Designing a minibinder against a bacterial dehydratase

How does a small helical protein grip a surface made largely of loops? This site on a bacterial dehydratase mixes oily side chains with histidines, charged groups and exposed backbone, so a binder must cover the greasy parts without stranding the polar ones. All structures and outcomes here are computed predictions, not laboratory measurements.

The target: MRFGRYYEEFDLGAVYRHAPGKTVTEHDNHQFCQLTMNHHPLHLDASYAVRTTQFRRDVVVGSYVYALLLGMSVPDVSGKAVANLEVQPLRHLAPVFHGDTVHGESTVLDKTESRRRKDHGAVTVETRGYNQDGTLVCVYGRRIIVPRRTLTGRPATEPCGAAGAA

The starting binder, 69 residues long: GIDLSKLSDEELIELAKKFIKELGLEEEVDPESNAKFAVKYAKENASSDEEKIEALKKNAEDMKQLINH

Predicted starting complex, target first:
Amino acid sequence: MRFGRYYEEFDLGAVYRHAPGKTVTEHDNHQFCQLTMNHHPLHLDASYAVRTTQFRRDVVVGSYVYALLLGMSVPDVSGKAVANLEVQPLRHLAPVFHGDTVHGESTVLDKTESRRRKDHGAVTVETRGYNQDGTLVCVYGRRIIVPRRTLTGRPATEPCGAAGAA
Amino acid sequence: GIDLSKLSDEELIELAKKFIKELGLEEEVDPESNAKFAVKYAKENASSDEEKIEALKKNAEDMKQLINH
Repeated sequence: MRFGRYYEEFDLGAVYRHAPGKTVTEHDNHQFCQLTMNHHPLHLDASYAVRTTQFRRDVVVGSYVYALLLGMSVPDVSGKAVANLEVQPLRHLAPVFHGDTVHGESTVLDKTESRRRKDHGAVTVETRGYNQDGTLVCVYGRRIIVPRRTLTGRPATEPCGAAGAA
Repeated sequence: GIDLSKLSDEELIELAKKFIKELGLEEEVDPESNAKFAVKYAKENASSDEEKIEALKKNAEDMKQLINH
């Protein structure tokens, strides 16, 4: 089973569709909100949500959707990553409600050899989440550092005292 | 001008995108994708063009609330 990719295993423009999808329950959303201390009634109080929005009930917190998509991507994208250089802007495109099923996919946007860690490379991916109707609900990008594969098929290791330390 | 009798899906999408932009949400909300959701939702839940336009305005306000909380 794949658990992340070495630098050479990322293909520019490739789309990795993450399996399985996840049906988001009220319990999932409420538990996440409690664990992360986001007690805003928009996510916990259906009466508040109906009163203040067009939503028919309390809505899944956006940070849960982000965290879910990140987790879904690990086996295809970041399972071998040694660093995250940045998280690019997170965009929320539609609400996620309890009972919605979220599917994720990631697209390889860029590959850049690391100047400071010759046994590693930087990969930029964009991750997109869709609901059961094909509605795009969330998009964000990441730049990660992954090891390069050696000619022997063994993972590259970080050289001690790397040249060009700055 | 827009015909008062009925707005097309494309006209509704452009209005939804306009409302997202007016609230300054382009950095956090993709107007094209959200507008498609908003128009679908408005058509499922509103009867008249006036109600649909109000639903599109409210969609932008709802997205702002969602992003902020």

Each round makes replacements in the template, the best binder so far, and is compared with it.

What do Lys58Gly and Asp62Asn do? The design ranks lower. In the binder's third helix, Lys58 and Asp62 lie against the target's Thr53 and hydrogen-bond to the backbone of Thr52 and Gln54, respectively. The variant has no reliable placement, so either the lost lysine side chain or the lost aspartate charge could be responsible.

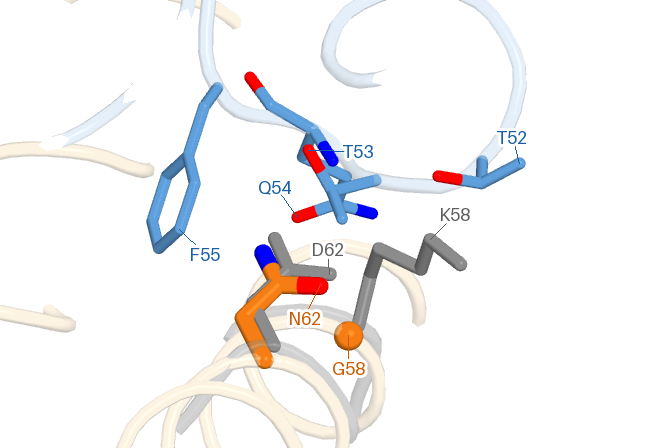
Asp62Asn and Lys58Gly beside target Thr52 to Phe55, with old side chains gray, new ones orange and target residues blue. Dashes in these pictures mark polar contacts in a single prediction; the discussion ignores those that don't recur across predictions.

How do Lys40Arg and Tyr41Pro fare? Predicted affinity is far lower, and the binding mode becomes uncertain. In the second helix, Lys40 only grazes the target's Asp133, but Tyr41 hydrogen-bonds to the Gln54 backbone. Proline cannot make that bond and probably distorts the helix.

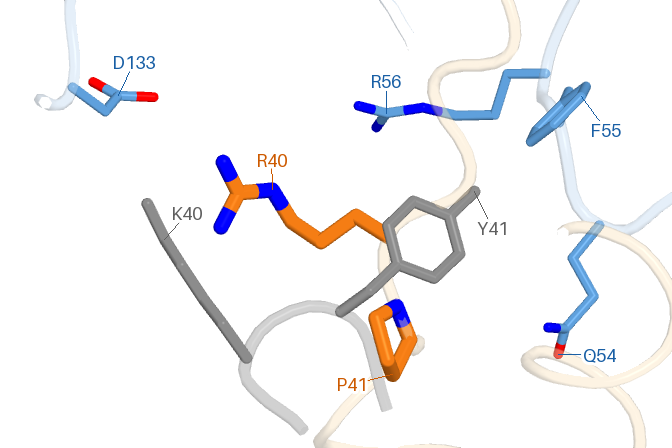
Lys40Arg and Tyr41Pro overlaid on the template's pose, near target Gln54 and Asp133.

What about Glu28Asp, Tyr41Asn and Asp62Pro? The calculation strongly disfavors them, finding no dependable complex. Glu28, in a loop, pairs backbones with the target's His92, which aspartate could also do. Likelier culprits are the shortened side chain at 41 and the mid-helix proline.

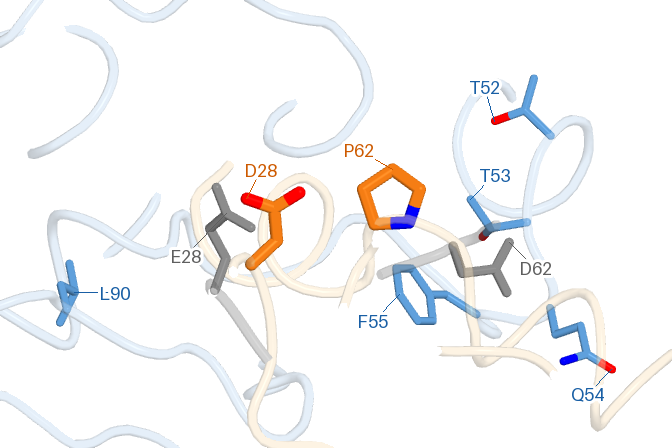
Asp62Pro and Glu28Asp overlaid on the template's pose, with target Thr52 to Phe55 and Leu90.

Where do Ser33Gly and Ala55Met lead? The modelled interface improves, and this becomes the template. Met55, in the third helix, keeps alanine's backbone hydrogen bond to the target's Gln54 and adds side-chain packing there. Gly33 nearly loses touch with the target's Leu93, while binder Asn34 settles against it and Asp30 pairs backbones with His92. The methionine plausibly helps, though it is not tested alone.

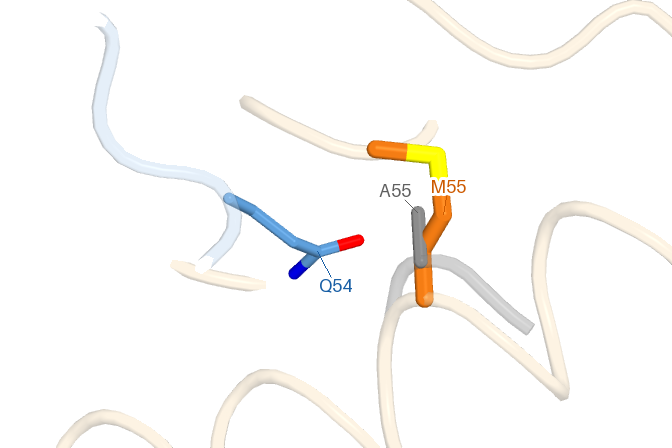
Ala55Met beside target Gln54.

What follows from Glu28Arg and Asn45Pro? The design ranks much lower, with no settled position on the target. The first replacement reverses a loop charge. The second removes the side chain that hydrogen-bonds to the target's Arg56 and may disrupt the second helix.

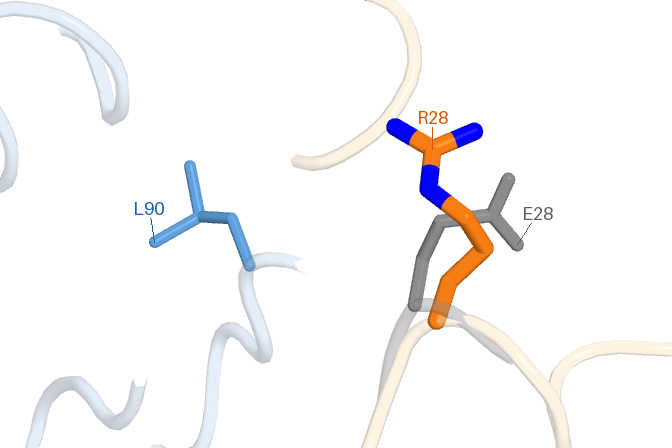
Glu28Arg near target Leu90.

And Phe37Leu, Lys58Ser and Leu66Val? Predicted affinity falls steeply. Phe37, in the second helix, covers the target's Ala94 and Pro95, Lys58 lies along Thr53 and Gln54, and Leu66, in the third helix, meets Val59. All three shrink, and lost packing may be why no convincing complex forms.

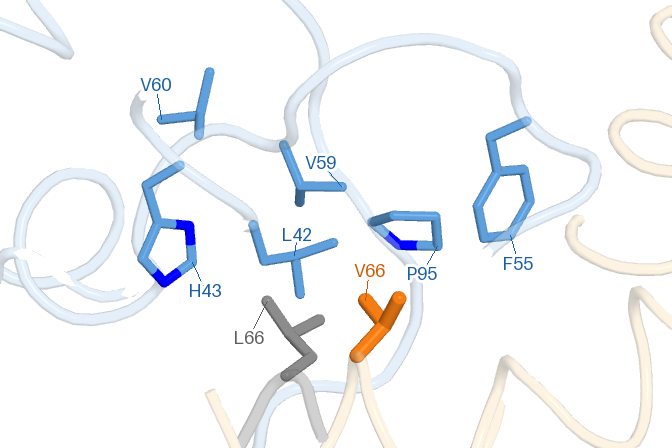
Leu66Val among target Leu42, His43, Val59 and Pro95.

What happens with Asp30Tyr, Gly33Ser and Leu66Phe? The calculation favors them, and all are carried forward. Where leucine packed against the target's Val59, Phe66 also reaches Leu42, His43, His92 and Pro95, suggesting a pocket suited to a broad ring. Tyr30 trades the backbone bond to His92 for packing on Arg91 and Leu93, while Ser33 makes only light contact. Binder Lys40 gains a salt bridge to Asp133, though Glu28 loses its backbone bond. Credit cannot be divided among the three.

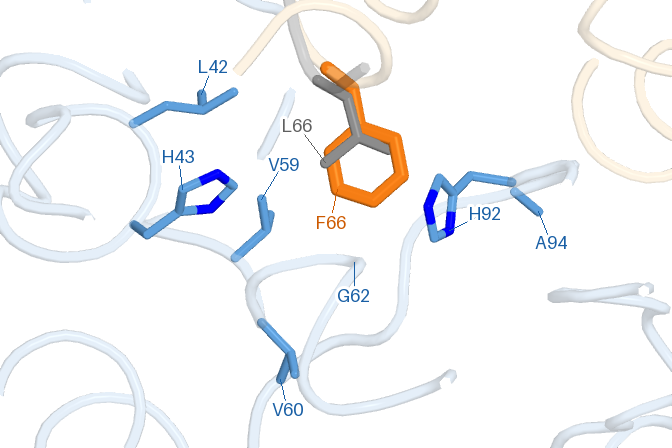
Leu66Phe among target Leu42, His43, Val59 and His92.

How does the template take Glu28Tyr, Ser33Ile and Gln65Asn? The modelled interface deteriorates. Tyr28 remains peripheral, and Ile33 packs more closely on the target's Leu93 and Leu136. But Gln65, in the third helix, rested on Leu42 and hydrogen-bonded to Tyr48, and the shorter asparagine seems unable to reach. Binder Phe66 also slips off Pro95, and His69 loses its hydrogen bond to His40.

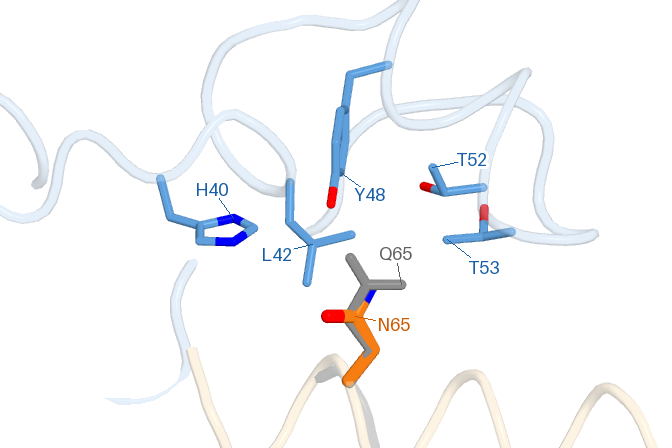
Gln65Asn near target His40, Leu42 and Tyr48.

What comes of Phe66Glu and His69Ile? They are heavily disfavored, leaving the binder without a trustworthy placement. Glutamate would put a charge into the largely oily pocket the ring filled. At the binder's tip, isoleucine cannot reproduce the side-chain hydrogen bond to the target's His40.

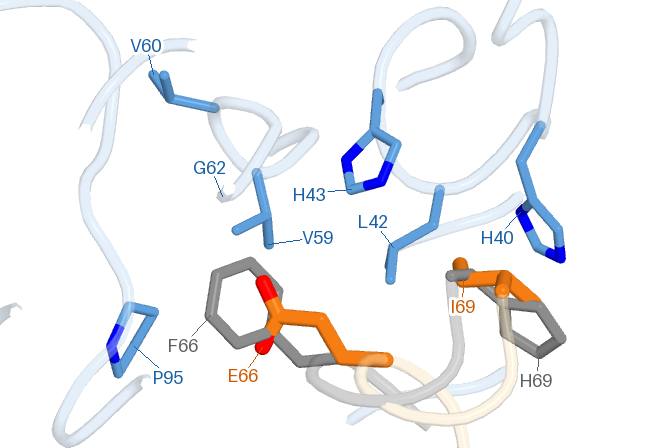
Phe66Glu and His69Ile near target His40, Leu42, His43 and Val59.

What is the effect of Asp62Asn with Phe66Pro? The design ranks far lower, and its docking is unresolved. Proline removes the pocket-filling ring and a helical backbone hydrogen bond, which could mask any effect of neutralizing Asp62.

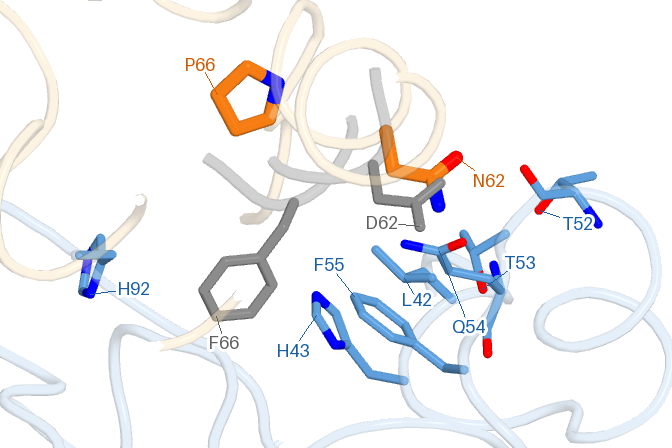
Phe66Pro and Asp62Asn overlaid on the template's pose, near target Leu42, His43 and Gln54.

And Asp62Asn with Phe37Met? Predicted affinity is much lower, again without a clear binding mode. Phe37 now spans the target's Ala94, Pro95, Phe97 and Thr135, a surface that flexible methionine may cover poorly. Asparagine might also accept the Gln54 backbone's hydrogen bond less well than aspartate.

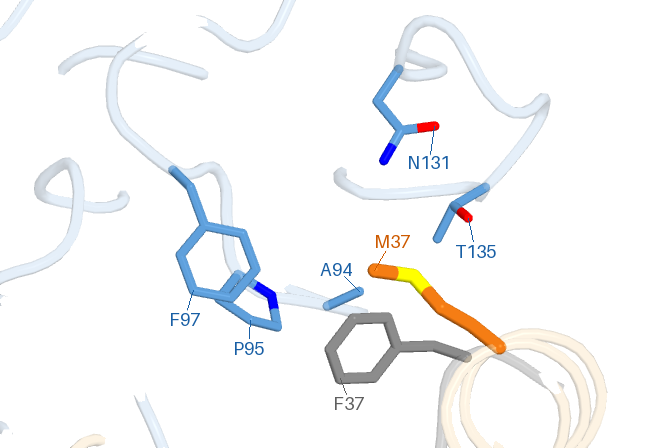
Phe37Met overlaid on the template's pose, near target Ala94, Pro95, Phe97 and Thr135.

What do Asn34Phe and Asp62His bring? The modelled interface deteriorates sharply, and no firm arrangement emerges. Asn34, in the second helix, hydrogen-bonds to the target's Leu93 backbone, as Asp62 does to that of Gln54. Rings probably fit badly where these compact polar groups sat.

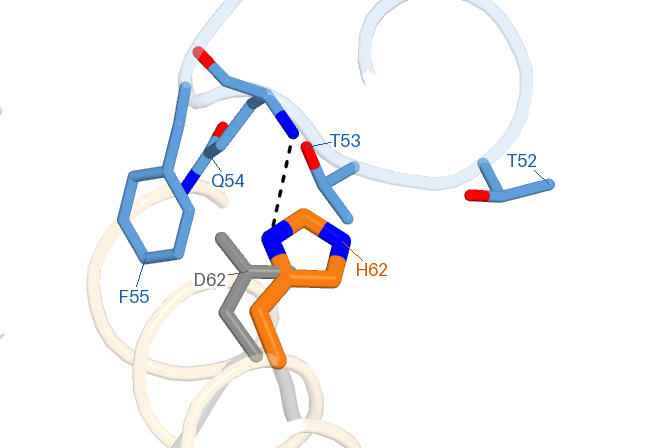
Asp62His beside target Thr52 to Phe55.

How do Glu28Ser and Tyr30Lys compare? The ranking is essentially unchanged, so the template stays. Serine, like glutamate, only skims the target. Lys30 rests on the target's Arg91 and Leu93 as tyrosine did, so its hydrocarbon stem can apparently stand in for the ring.

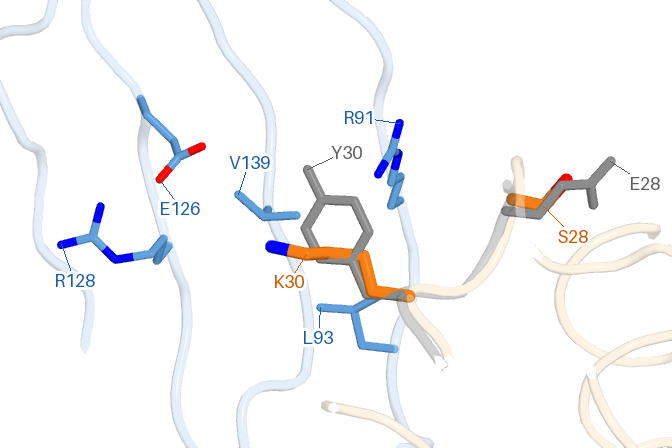
Tyr30Lys and Glu28Ser near target Arg91, Leu93 and Glu126.

What about Val29Arg and His69Ser? Predicted affinity is higher, and both enter the template. In the binder's loop, valine merely brushed the target's His92 and Leu93, whereas Arg29 forms a salt bridge with Glu126. Binder Glu27 gains another with Arg91. Ser69 keeps the backbone bond to Asn38 and gives up the hydrogen bond to His40, but packs against His40 and His43 and bonds to the latter. Charge pairing is a plausible contributor, though either end could be helping.

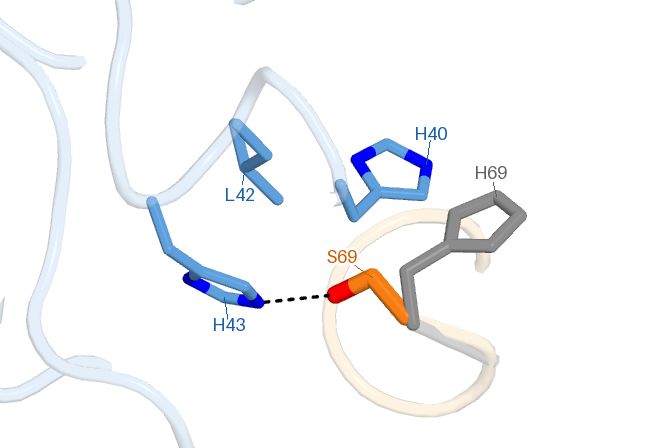
His69Ser beside target His40, Leu42 and His43.

Where do Tyr41Arg, Asp49Glu and Ile53Val leave the design? It ranks far lower and lacks a credible pose. Binder Asp49 and Ile53, in the third helix, have no lasting target contact. Suspicion falls on Arg41, which replaces the tyrosine bonded to the target's Gln54 backbone and brings positive charge near Arg56.

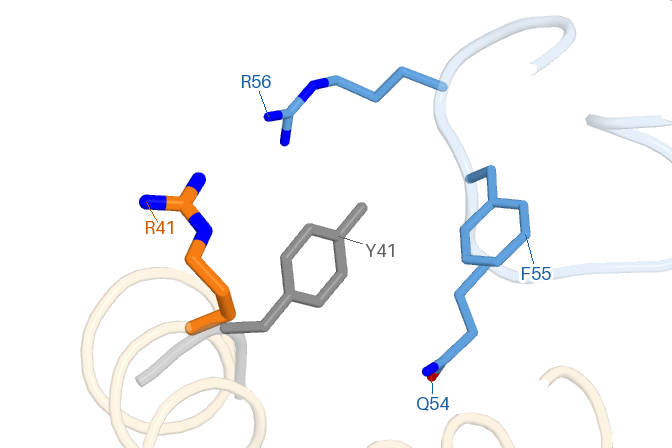
Tyr41Arg overlaid on the template's pose, near target Gln54, Phe55 and Arg56.

What results from Glu27Ala, Phe37Met and Ile67Ser? The calculation disfavors them by a wide margin. Ala27 loses the salt bridge to the target's Arg91, and Met37 holds Ala94 and Pro95 but releases Phe97 and Thr135. Ser67, like isoleucine, hardly meets His92. Binder Lys40 and Tyr41 lose their polar links too, apparently outweighing new contacts from Ser33 and Phe66.

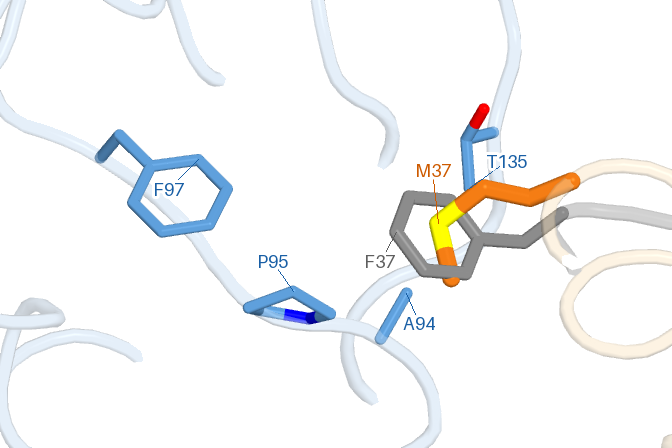
Phe37Met against target Ala94, Pro95, Phe97 and Thr135.

How do Phe37Trp and Tyr41Arg fare? The modelled interface deteriorates greatly, with no assured placement. Tryptophan may be too bulky for the surface around the target's Pro95, but the accompanying loss of tyrosine prevents a separate verdict.

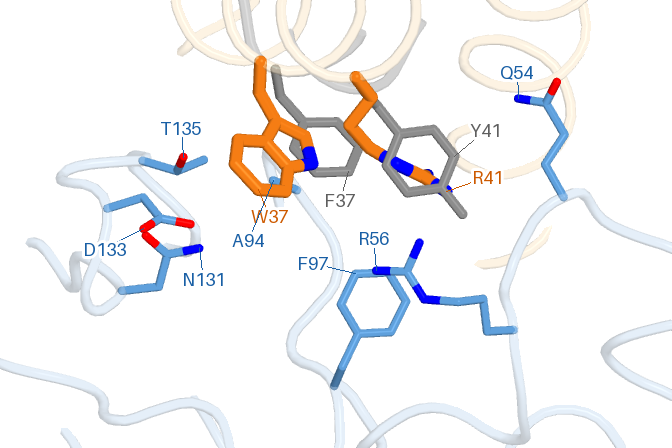
Phe37Trp and Tyr41Arg overlaid on the template's pose, near target Gln54, Arg56, Ala94 and Phe97.

And Tyr41Arg with Ile67Met? Predicted affinity is far lower, and the pose is again indeterminate. Binder Ile67 has only a glancing contact with the target's His92, so the recurring arginine is the likelier cause.

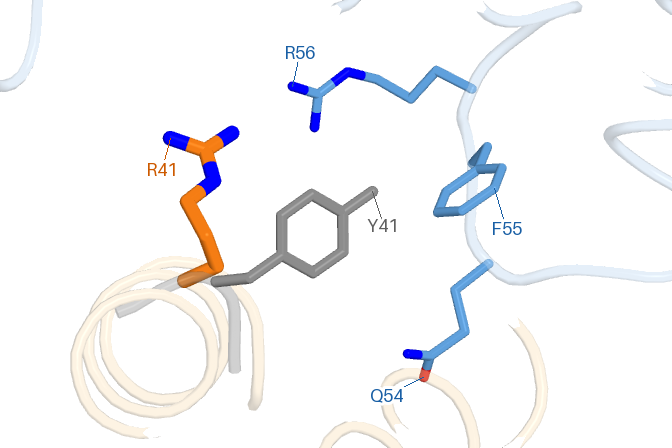
Tyr41Arg overlaid on the template's pose, beside target Gln54 to Arg56.

The best design is the template that emerged from Val29Arg and His69Ser, and it also carries Asp30Tyr, Ala55Met and Leu66Phe. It ranks far higher than the start, with a confidently predicted interface.

Its sequence: GIDLSKLSDEELIELAKKFIKELGLEEERYPESNAKFAVKYAKENASSDEEKIEMLKKNAEDMKQFINS

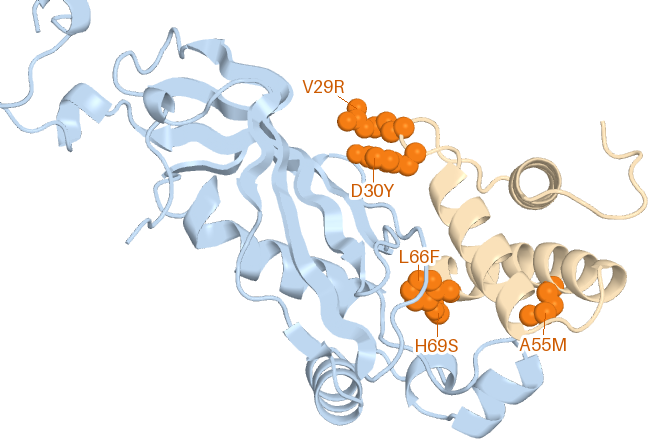
The final complex, with the target pale blue, the binder pale orange and side chains that differ from the start as orange spheres.

The predictions favor two phenylalanines on the binder: Phe37 across the target's Ala94, Pro95 and Phe97, and Phe66 in the pocket lined by Leu42, His43, Val59 and His92. Around them, binder Asn34, Tyr41, Lys58 and Asp62 hydrogen-bond to exposed target backbone, Met55 packs on Gln54, Gln65 reaches Tyr48, and a small polar Ser69 meets His43. At the edges, the calculations favor complementary charges, with binder Glu27, Arg29 and Lys40 facing Arg91, Glu126 and Asp133. Position 30 accepts tyrosine or lysine, and position 28 looks permissive.

Although replacements were always tested together, the predictions argue against helical prolines, smaller or charged residues in place of the two phenylalanines, a shorter side chain at 65, and giving up Tyr41 or Asp62.